Biochemist: The target is an acetaldehyde dehydrogenase from Burkholderiales, with this sequence: MTSTREAVVATPHALRVIGELQQRHGALMFYQSHGCCDGSTPMCFVQGEMGLNASDVLLGQIGGVPFYASEAQAEYLQATQLVIDVGQGSLGTFSLEDADGLHFKALSRLWPEPEALPEAQPPRG

The starting nanobody, numbered sequentially along its chain, is: QVQLQESGGGLVQAGGSLRLSCAASGYSFSNSYVGWYRQAPGKEREFVAAIGRLGTTLYADSVKGRFTISRDNAKNTVYLQMNSLKPEDTAVYYCAAADAYDARPKYWGQGTQVTVSS

Computed backbone of the complex, before any changes:
Amino acid sequence: MTSTREAVVATPHALRVIGELQQRHGALMFYQSHGCCDGSTPMCFVQGEMGLNASDVLLGQIGGVPFYASEAQAEYLQATQLVIDVGQGSLGTFSLEDADGLHFKALSRLWPEPEALPEAQPPRG
Amino acid sequence: QVQLQESGGGLVQAGGSLRLSCAASGYSFSNSYVGWYRQAPGKEREFVAAIGRLGTTLYADSVKGRFTISRDNAKNTVYLQMNSLKPEDTAVYYCAAADAYDARPKYWGQGTQVTVSS
Repeated sequence: MTSTREAVVATPHALRVIGELQQRHGALMFYQSHGCCDGSTPMCFVQGEMGLNASDVLLGQIGGVPFYASEAQAEYLQATQLVIDVGQGSLGTFSLEDADGLHFKALSRLWPEPEALPEAQPPRG
Repeated sequence: QVQLQESGGGLVQAGGSLRLSCAASGYSFSNSYVGWYRQAPGKEREFVAAIGRLGTTLYADSVKGRFTISRDNAKNTVYLQMNSLKPEDTAVYYCAAADAYDARPKYWGQGTQVTVSS
């Protein structure tokens, strides 16, 4: 049994925004909604403001904040690592950063780092 | 069937106050995010304020300190108290509510006009 791969990670910019939101709001949570592929939007809430289904999956943590996804989204993402970044502009959602004229965004990339061999990686959970 | 009904808009002098209301039928505000957006002529619709099911409030920087969102669960109504109004606050104000499992606005009211004269 070796170290666990991170299913979700955040850019330095996203980590700074997360830190600012934590200072303003306290404990947070992320949820990746039903959006798929290029259009998926991770959303950030005060912990508990977003209800979770029994089938929802904890993908990991970013900036110490738990990151959840629906079961369907988690299955879709199994072959990829999710990278959370920040874009400029409001998307008109109730996500916490939207009030600041920002939006979190998700980019998928293949497991693992480009120099690693395929099939040598542990499967994602 | 979900319906959102805004009221309380009108004409007011700069520096004045208005209170907007949004009443829901077929939907419980206590279970999700509900909020206000506004759209001025020639501009994109923008976020104003929101309140979540646990009472977390959010405000756009342009209204922070002047506007207060609140909720009365017994009346299934959300309010926007708008103080120290400026001509820049002139817009149609829309009530919007999210689904219980999503933070995207799904239900929208028809809007109420707020006009702030100088």

Structural biologist: Every structure and effect here is predicted rather than measured, and real binding may differ.

Biochemist: Is changing the binder's framework-adjacent CDR2 residue Tyr59 to His likely to make it stickier?

Structural biologist: No, likely unchanged. Tyr59 only grazes the target's Ala99 and histidine makes no lasting contact, so little seems at stake. The starting design remains the baseline.

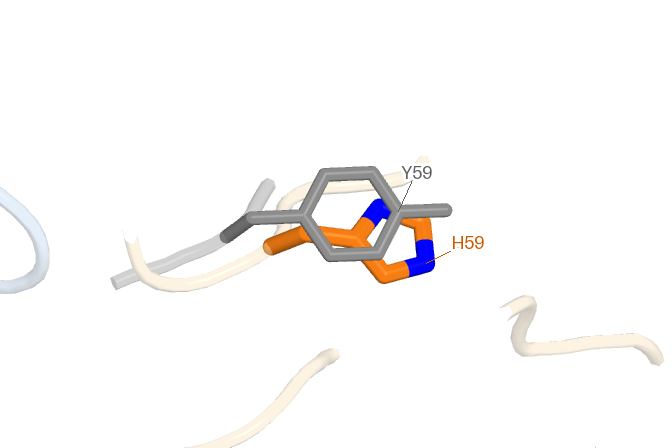
Tyr59 to His, with no target residue near enough to draw; close-ups show old side chains gray, new ones orange and target residues blue. Each close-up shows one of several predicted models, with close polar atoms joined by dashes; the text counts only contacts that most of the models share.

Biochemist: Does binding survive Arg104 to Tyr, in CDR3?

Structural biologist: Yes, it is predicted to stay intact. Arginine hydrogen-bonds to the target's Thr41 and rests on Met43. Tyrosine keeps Met43 and trades the bond for packing against Cys36, Asp38 and Thr93, apparently an even exchange. The baseline stands.

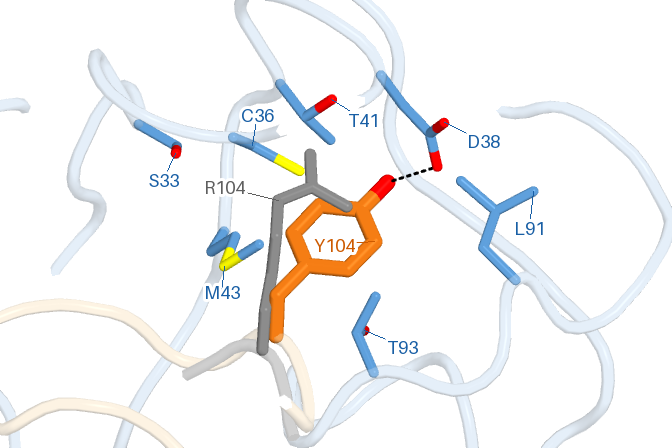
Arg104 to Tyr, near target Cys36, Asp38, Thr41, Met43 and Thr93.

Biochemist: How does a variant with Ala50 to Pro in CDR2, plus Ala96 to Ser and Pro105 to Tyr in CDR3, rank?

Structural biologist: Below the baseline in predicted binding. Pro50 and Ser96 both touch the target's Phe94, but Tyr105 loses proline's packing on Gly92 and Phe94. The binder shifts, and its Ala103 loses a backbone hydrogen bond to Phe94. No single change can be blamed.

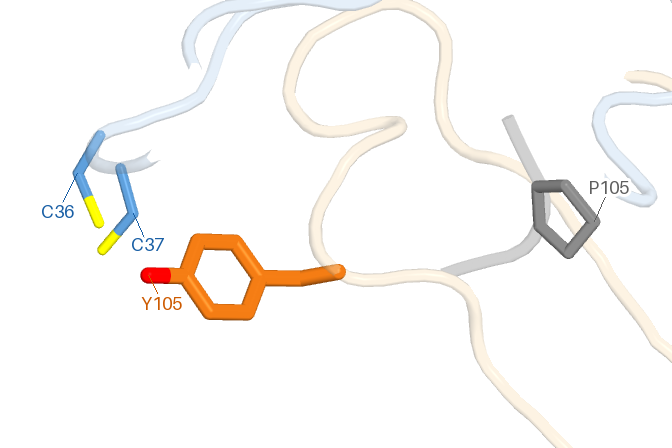
Pro105 to Tyr, with the old binder laid onto the new pose, near target Cys36 and Cys37.

Biochemist: Are Tyr33 to Trp in CDR1, Tyr59 to Arg and Arg104 to Pro bad news together?

Structural biologist: Yes, very bad news for predicted binding, with no reliable placement of the binder. Tyr33 normally nestles against the target's Phe45, Glu49 and Phe94. Tryptophan might crowd that spot, or proline might distort CDR3, but these are guesses.

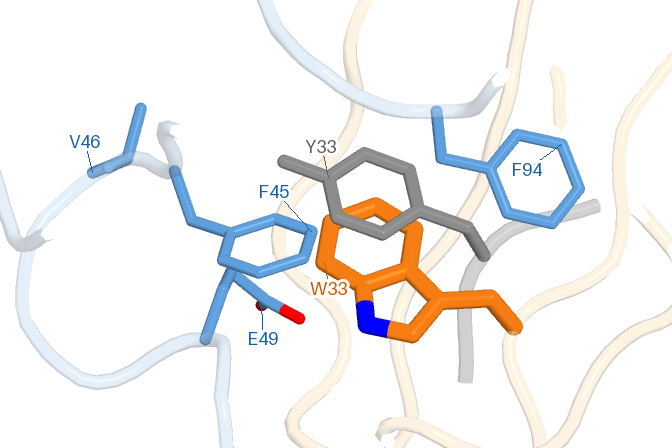
Tyr33 to Trp, near target Phe45, Val46, Glu49 and Phe94.

Biochemist: Do Leu54 to His in CDR2, with Ala100 to Phe and Ala103 to Glu in CDR3, make it stickier?

Structural biologist: No, likely far less sticky, and no convincing complex emerges. In the baseline, Leu54 lies on the target's Gly48 and Glu49, Ala100 skims Met50 and Gly51, and Ala103 sits among Met43, Phe45 and Phe94. A charge in that greasy patch could be costly, though the other changes may contribute.

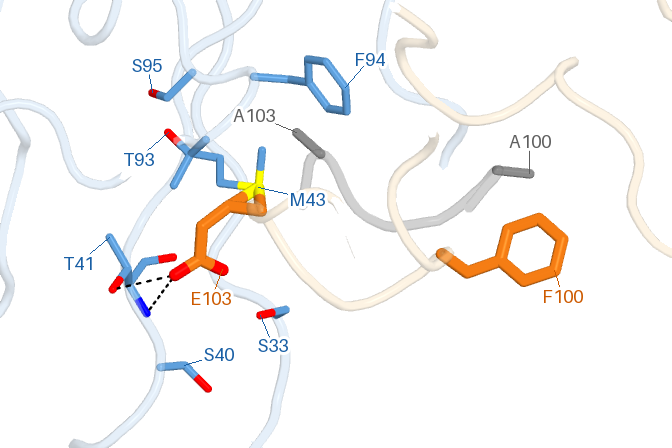
Ala103 to Glu and Ala100 to Phe, near target Thr41, Met43, Thr93 and Phe94.

Biochemist: Does binding hold up with Gly55 to Asp, in CDR2?

Structural biologist: Yes, it is expected to hold level. Either residue just brushes the target's Glu49, so the added charge probably matters little. The binder's Tyr101 gains a hydrogen bond to the target's Asn53, without evident benefit. The baseline is unchanged.

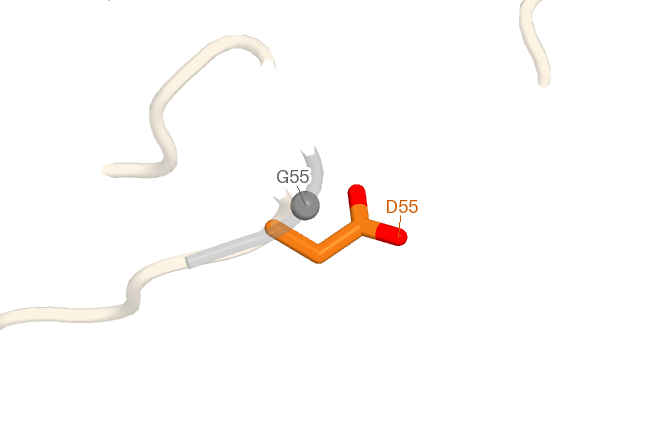
Gly55 to Asp, with no target residue close enough to draw.

Biochemist: Where does Tyr101 to Leu, in CDR3, rank?

Structural biologist: Level with the baseline in the predictions, so it isn't kept. Tyrosine leans on the target's Asn53, whereas leucine only skims Tyr31, Met50 and Asn53. The ring's contact seems dispensable.

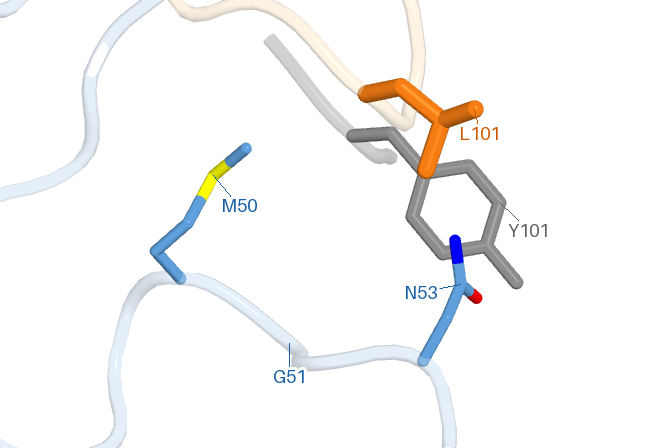
Tyr101 to Leu, near target Met50, Gly51 and Asn53.

Biochemist: Is Gly52 to Lys, in CDR2, bad news?

Structural biologist: Yes, predicted binding is far worse, with no dependable binding arrangement. Glycine hardly reaches the target's Glu49. Lysine might seem a natural partner for that acid, but hydrophobic Phe45, Phe94 and Leu96 are also nearby, and burying a charge among them is plausibly expensive.

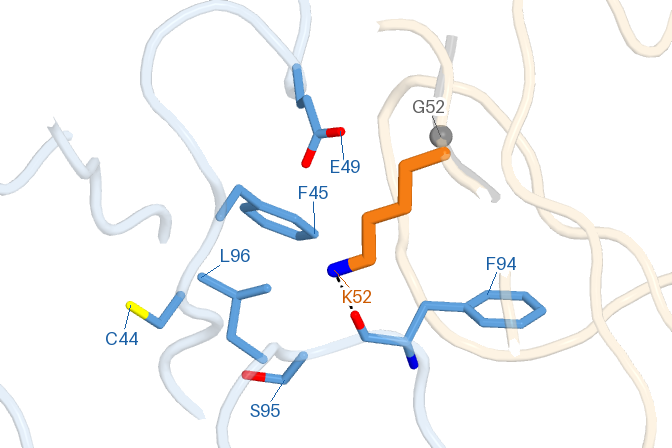
Gly52 to Lys, near target Phe45, Glu49, Phe94 and Leu96.

Biochemist: Is Gly52 to Tyr likely to make it stickier?

Structural biologist: Yes, likely stickier. Where glycine offers almost nothing, tyrosine packs against the target's Glu49, Phe94 and Leu96 and hydrogen-bonds to the Phe94 backbone. The binder's Tyr33 gains a bond to the Glu49 backbone, although its Tyr37 lets go of Gly92 and Phe94. There is evidently room here, so lysine's problem is probably chemistry rather than size. Tyr52 joins the baseline.

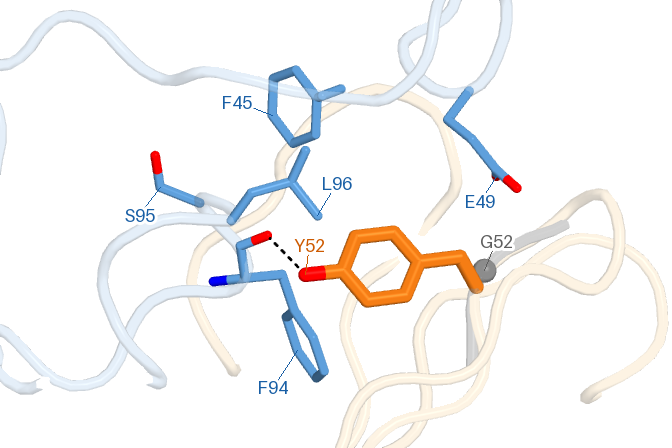
Gly52 to Tyr, near target Phe45, Glu49, Phe94 and Leu96.

Biochemist: Does binding come through Leu54 to Thr intact?

Structural biologist: No, it is predicted to weaken. Threonine keeps the backbone hydrogen bond to the target's Glu49 and adds another bond to it, but loses leucine's packing on Gly48. Covering that glycine may be worth more than an extra polar contact.

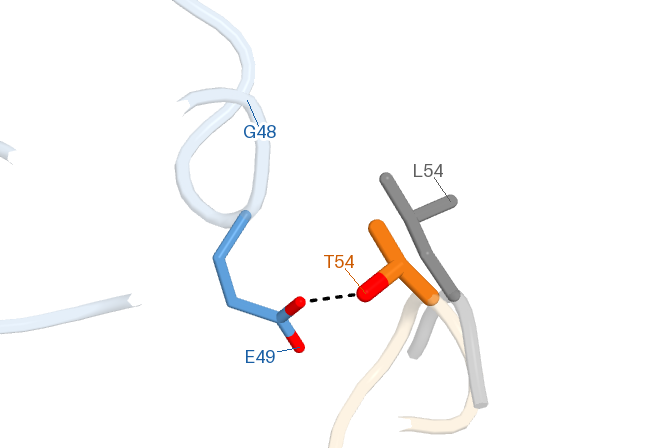
Leu54 to Thr, near target Gly48 and Glu49.

Biochemist: How does Arg53 to Tyr, next door in CDR2, rank?

Structural biologist: Below the baseline, by prediction. Arginine's side chain hydrogen-bonds to the target's backbone at Gly48 and Glu49. Tyrosine loses both bonds, keeping its own backbone bond and packing with Glu49. The binder's Leu58 also leaves the target's Leu96, and new packing elsewhere apparently fails to compensate.

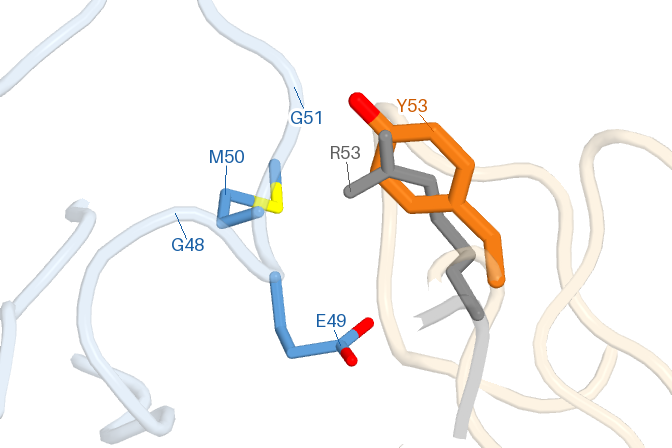
Arg53 to Tyr, near target Gly48, Glu49, Met50 and Gly51.

Biochemist: Does Leu54 to Asp spell trouble?

Structural biologist: Yes, serious trouble for predicted binding, and the binder finds no credible position. A negative charge replaces the leucine lying on the target's Gly48 and Glu49. Repulsion from Glu49 could explain why aspartate fares worse than neutral threonine.

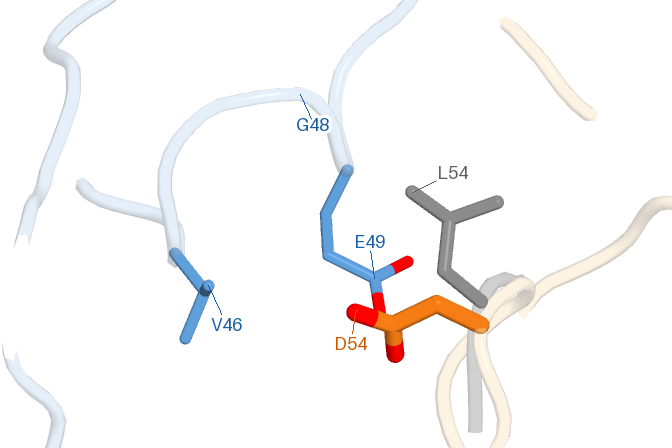
Leu54 to Asp, laid onto the earlier design's pose, near target Val46, Gly48 and Glu49.

Biochemist: Would Arg53 to His make it stickier?

Structural biologist: No, likely less sticky. Histidine hydrogen-bonds to both the backbone and side chain of the target's Glu49, yet misses Gly48, as tyrosine does. Arginine's reach to Gly48, and perhaps its charge beside an acid, seem to matter.

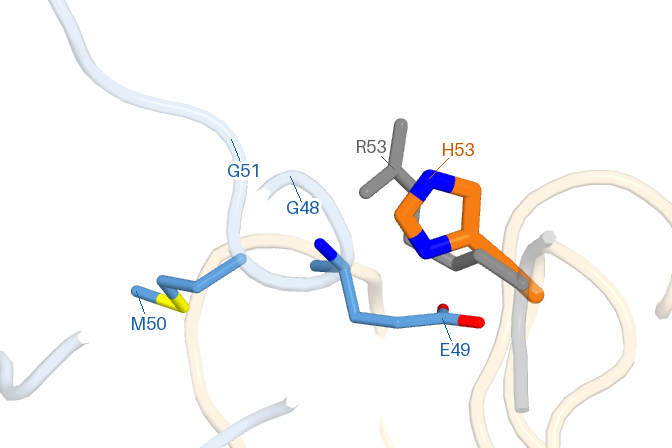
Arg53 to His, near target Gly48, Glu49, Met50 and Gly51.

Biochemist: Does binding survive Ala103 to Gly?

Structural biologist: Yes, and it is predicted to improve, so Gly103 enters the baseline. The backbone hydrogen bond to the target's Phe94 stays, while alanine's packing on Phe45 goes and the binder's Tyr52 takes it up. Glycine may let the loops settle better. However, Tyr52 also reaches Phe45 in both weaker Arg53 variants, so that contact alone doesn't explain the gain.

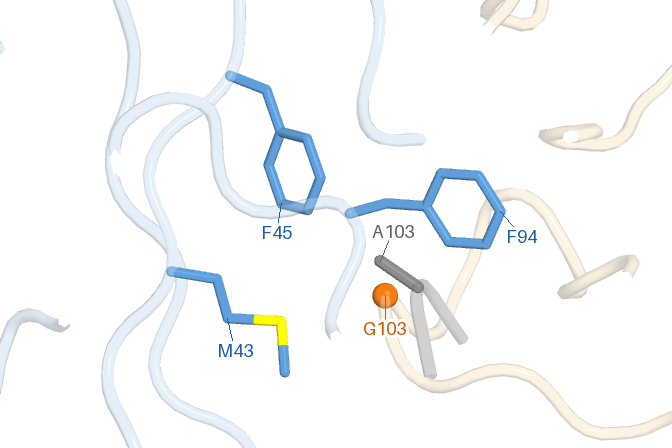
Ala103 to Gly, near target Met43, Phe45 and Phe94.

Biochemist: Where do Val34 to Glu in CDR1, Gly55 to Arg and Gly103 to Val rank together?

Structural biologist: Far below the baseline in predicted binding. Position 34 stays marginal to the target's Phe94, and Arg55 loses the backbone bond that Gly55 now makes to Glu49. Val103 adds packing on Met43, Phe45 and Thr93, but the binder's Ala100 loses a backbone bond to Gly51 and its Arg104 leaves Met43. Valine may wedge CDR3 out of place, though its effect isn't isolated.

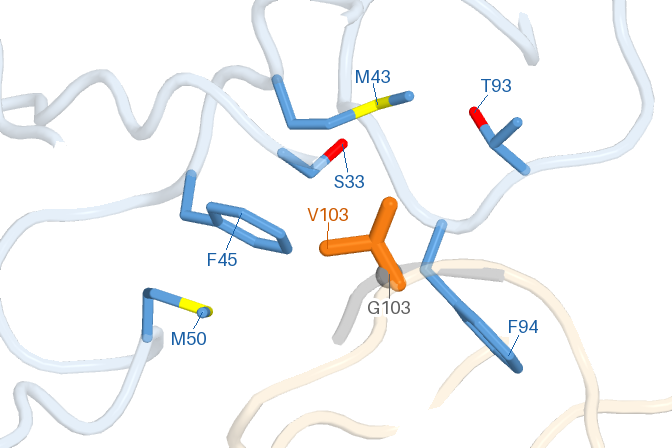
Gly103 to Val, near target Met43, Phe45, Thr93 and Phe94.

Biochemist: Are Leu58 to Pro in CDR2, Ala100 to Thr and Pro105 to Ile bad news?

Structural biologist: Yes, binding is expected to fall sharply. Ile105 preserves the packing on the target's Gly92 and Phe94. But Pro58 largely gives up leucine's hold on Leu96 and Ala99, Thr100 loses the backbone bond to Gly51, and the binder's Thr56 loses its hydrogen bonds to Glu49. Proline may disturb the CDR2 strand, though the blame could be shared.

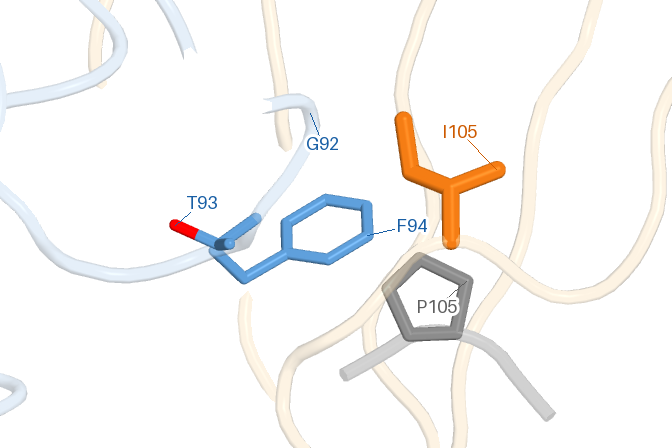
Pro105 to Ile, near target Gly92, Thr93 and Phe94.

Biochemist: Are Arg53 to Lys, Arg104 to Ala and Pro105 to Met likely to make it stickier?

Structural biologist: No, likely less sticky. Lysine keeps the charge but not arginine's side-chain bonds to the target's Gly48 and Glu49. Ala104 and Met105 abandon Met43, Gly92 and Phe94, and the binder's Gly103 loses its bond to Phe94. Its Tyr37 picks up Gly92 and Asp98, seemingly too little to offset losses in two loops.

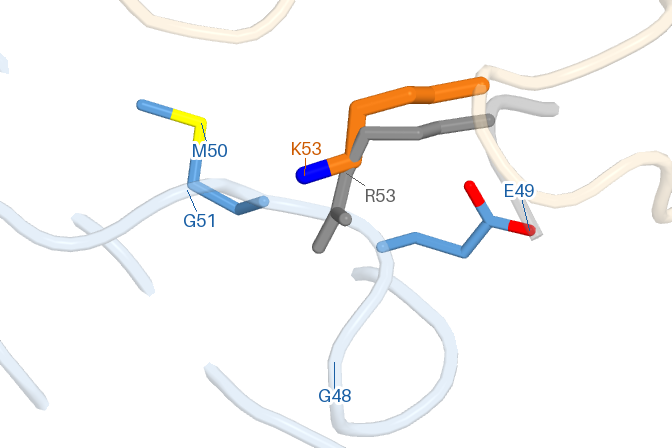
Arg53 to Lys, near target Gly48, Glu49, Met50 and Gly51.

Biochemist: Does binding withstand Tyr33 to Asn, Ala50 to Tyr and Tyr101 to Asn?

Structural biologist: Yes, and it is predicted to improve, so all three are kept. Asn33 gives up packing on the target's Phe45 and Glu49 but retains Phe94 and the bond to the Glu49 backbone. Ala50 only rests on Phe94, whereas Tyr50 also bonds to its backbone and both packs against and bonds to Asp98. Asn101 swaps packing on Gly51 for a backbone bond to the target's Tyr31.

Elsewhere, the binder's Tyr37 bonds to Gly92 again, while its Ala100 loses the Gly51 bond and its Arg53 loses one bond to Glu49. Shrinking residue 33 may make room for Tyr50, but the credit belongs to the set.

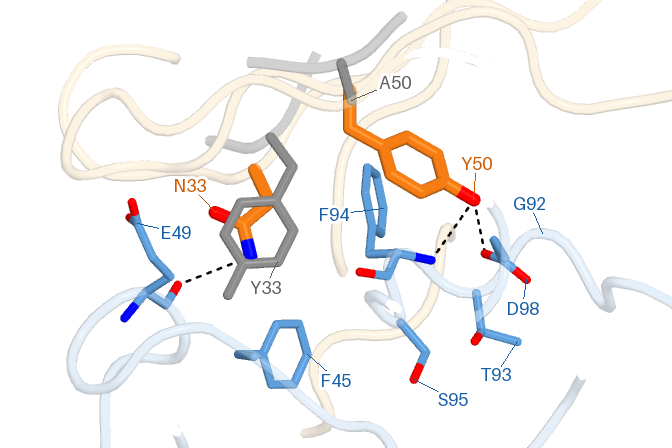
Tyr33 to Asn and Ala50 to Tyr, near target Phe45, Glu49, Phe94 and Asp98.

Biochemist: Which design comes out best overall?

Structural biologist: That one, carrying Asn33, Tyr50, Tyr52, Asn101 and Gly103. It has a confidently modelled interface and far better predicted binding than the start: QVQLQESGGGLVQAGGSLRLSCAASGYSFSNSNVGWYRQAPGKEREFVAYIYRLGTTLYADSVKGRFTISRDNAKNTVYLQMNSLKPEDTAVYYCAAADANDGRPKYWGQGTQVTVSS

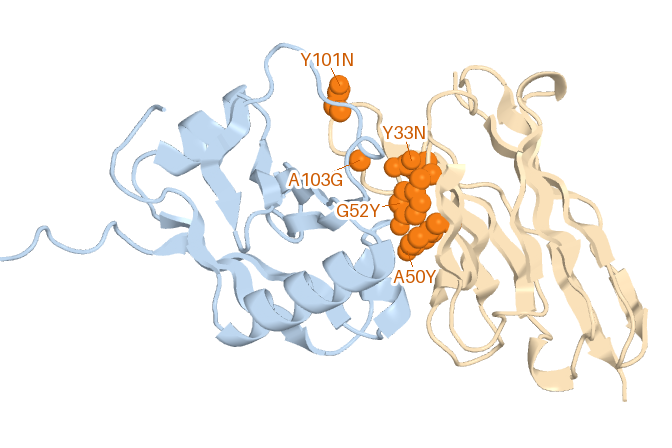
The whole final complex, with the target pale blue, the binder pale orange and side chains that differ from the start as orange spheres.

Biochemist: So what does this target want from a binder?

Structural biologist: The predictions favor a grip on two sites. Around the target's Phe94, Leu96 and Asp98, they favor side chains that both pack and hydrogen-bond: the binder's Tyr52, and its Tyr50 in combination with Asn33 and Asn101. The binder's Phe47, Leu58 and Pro105 supply nonpolar packing around them.

At the target's Gly48 and Glu49, they favor CDR2 with long, bond-donating Arg53, hydrophobic Leu54 and the hydroxyl of Thr56. In CDR3, glycine is preferred at 103. Arg104 ends up in a salt bridge with the target's Asp38, although positions 104, 101, 59 and 55 each tolerate a substitution in the starting design.

They disfavor lysine at binder position 52, threonine and especially aspartate at 54, and replacing Arg53. Larger residues at 103 and new prolines also look risky, but that evidence comes only from combined changes.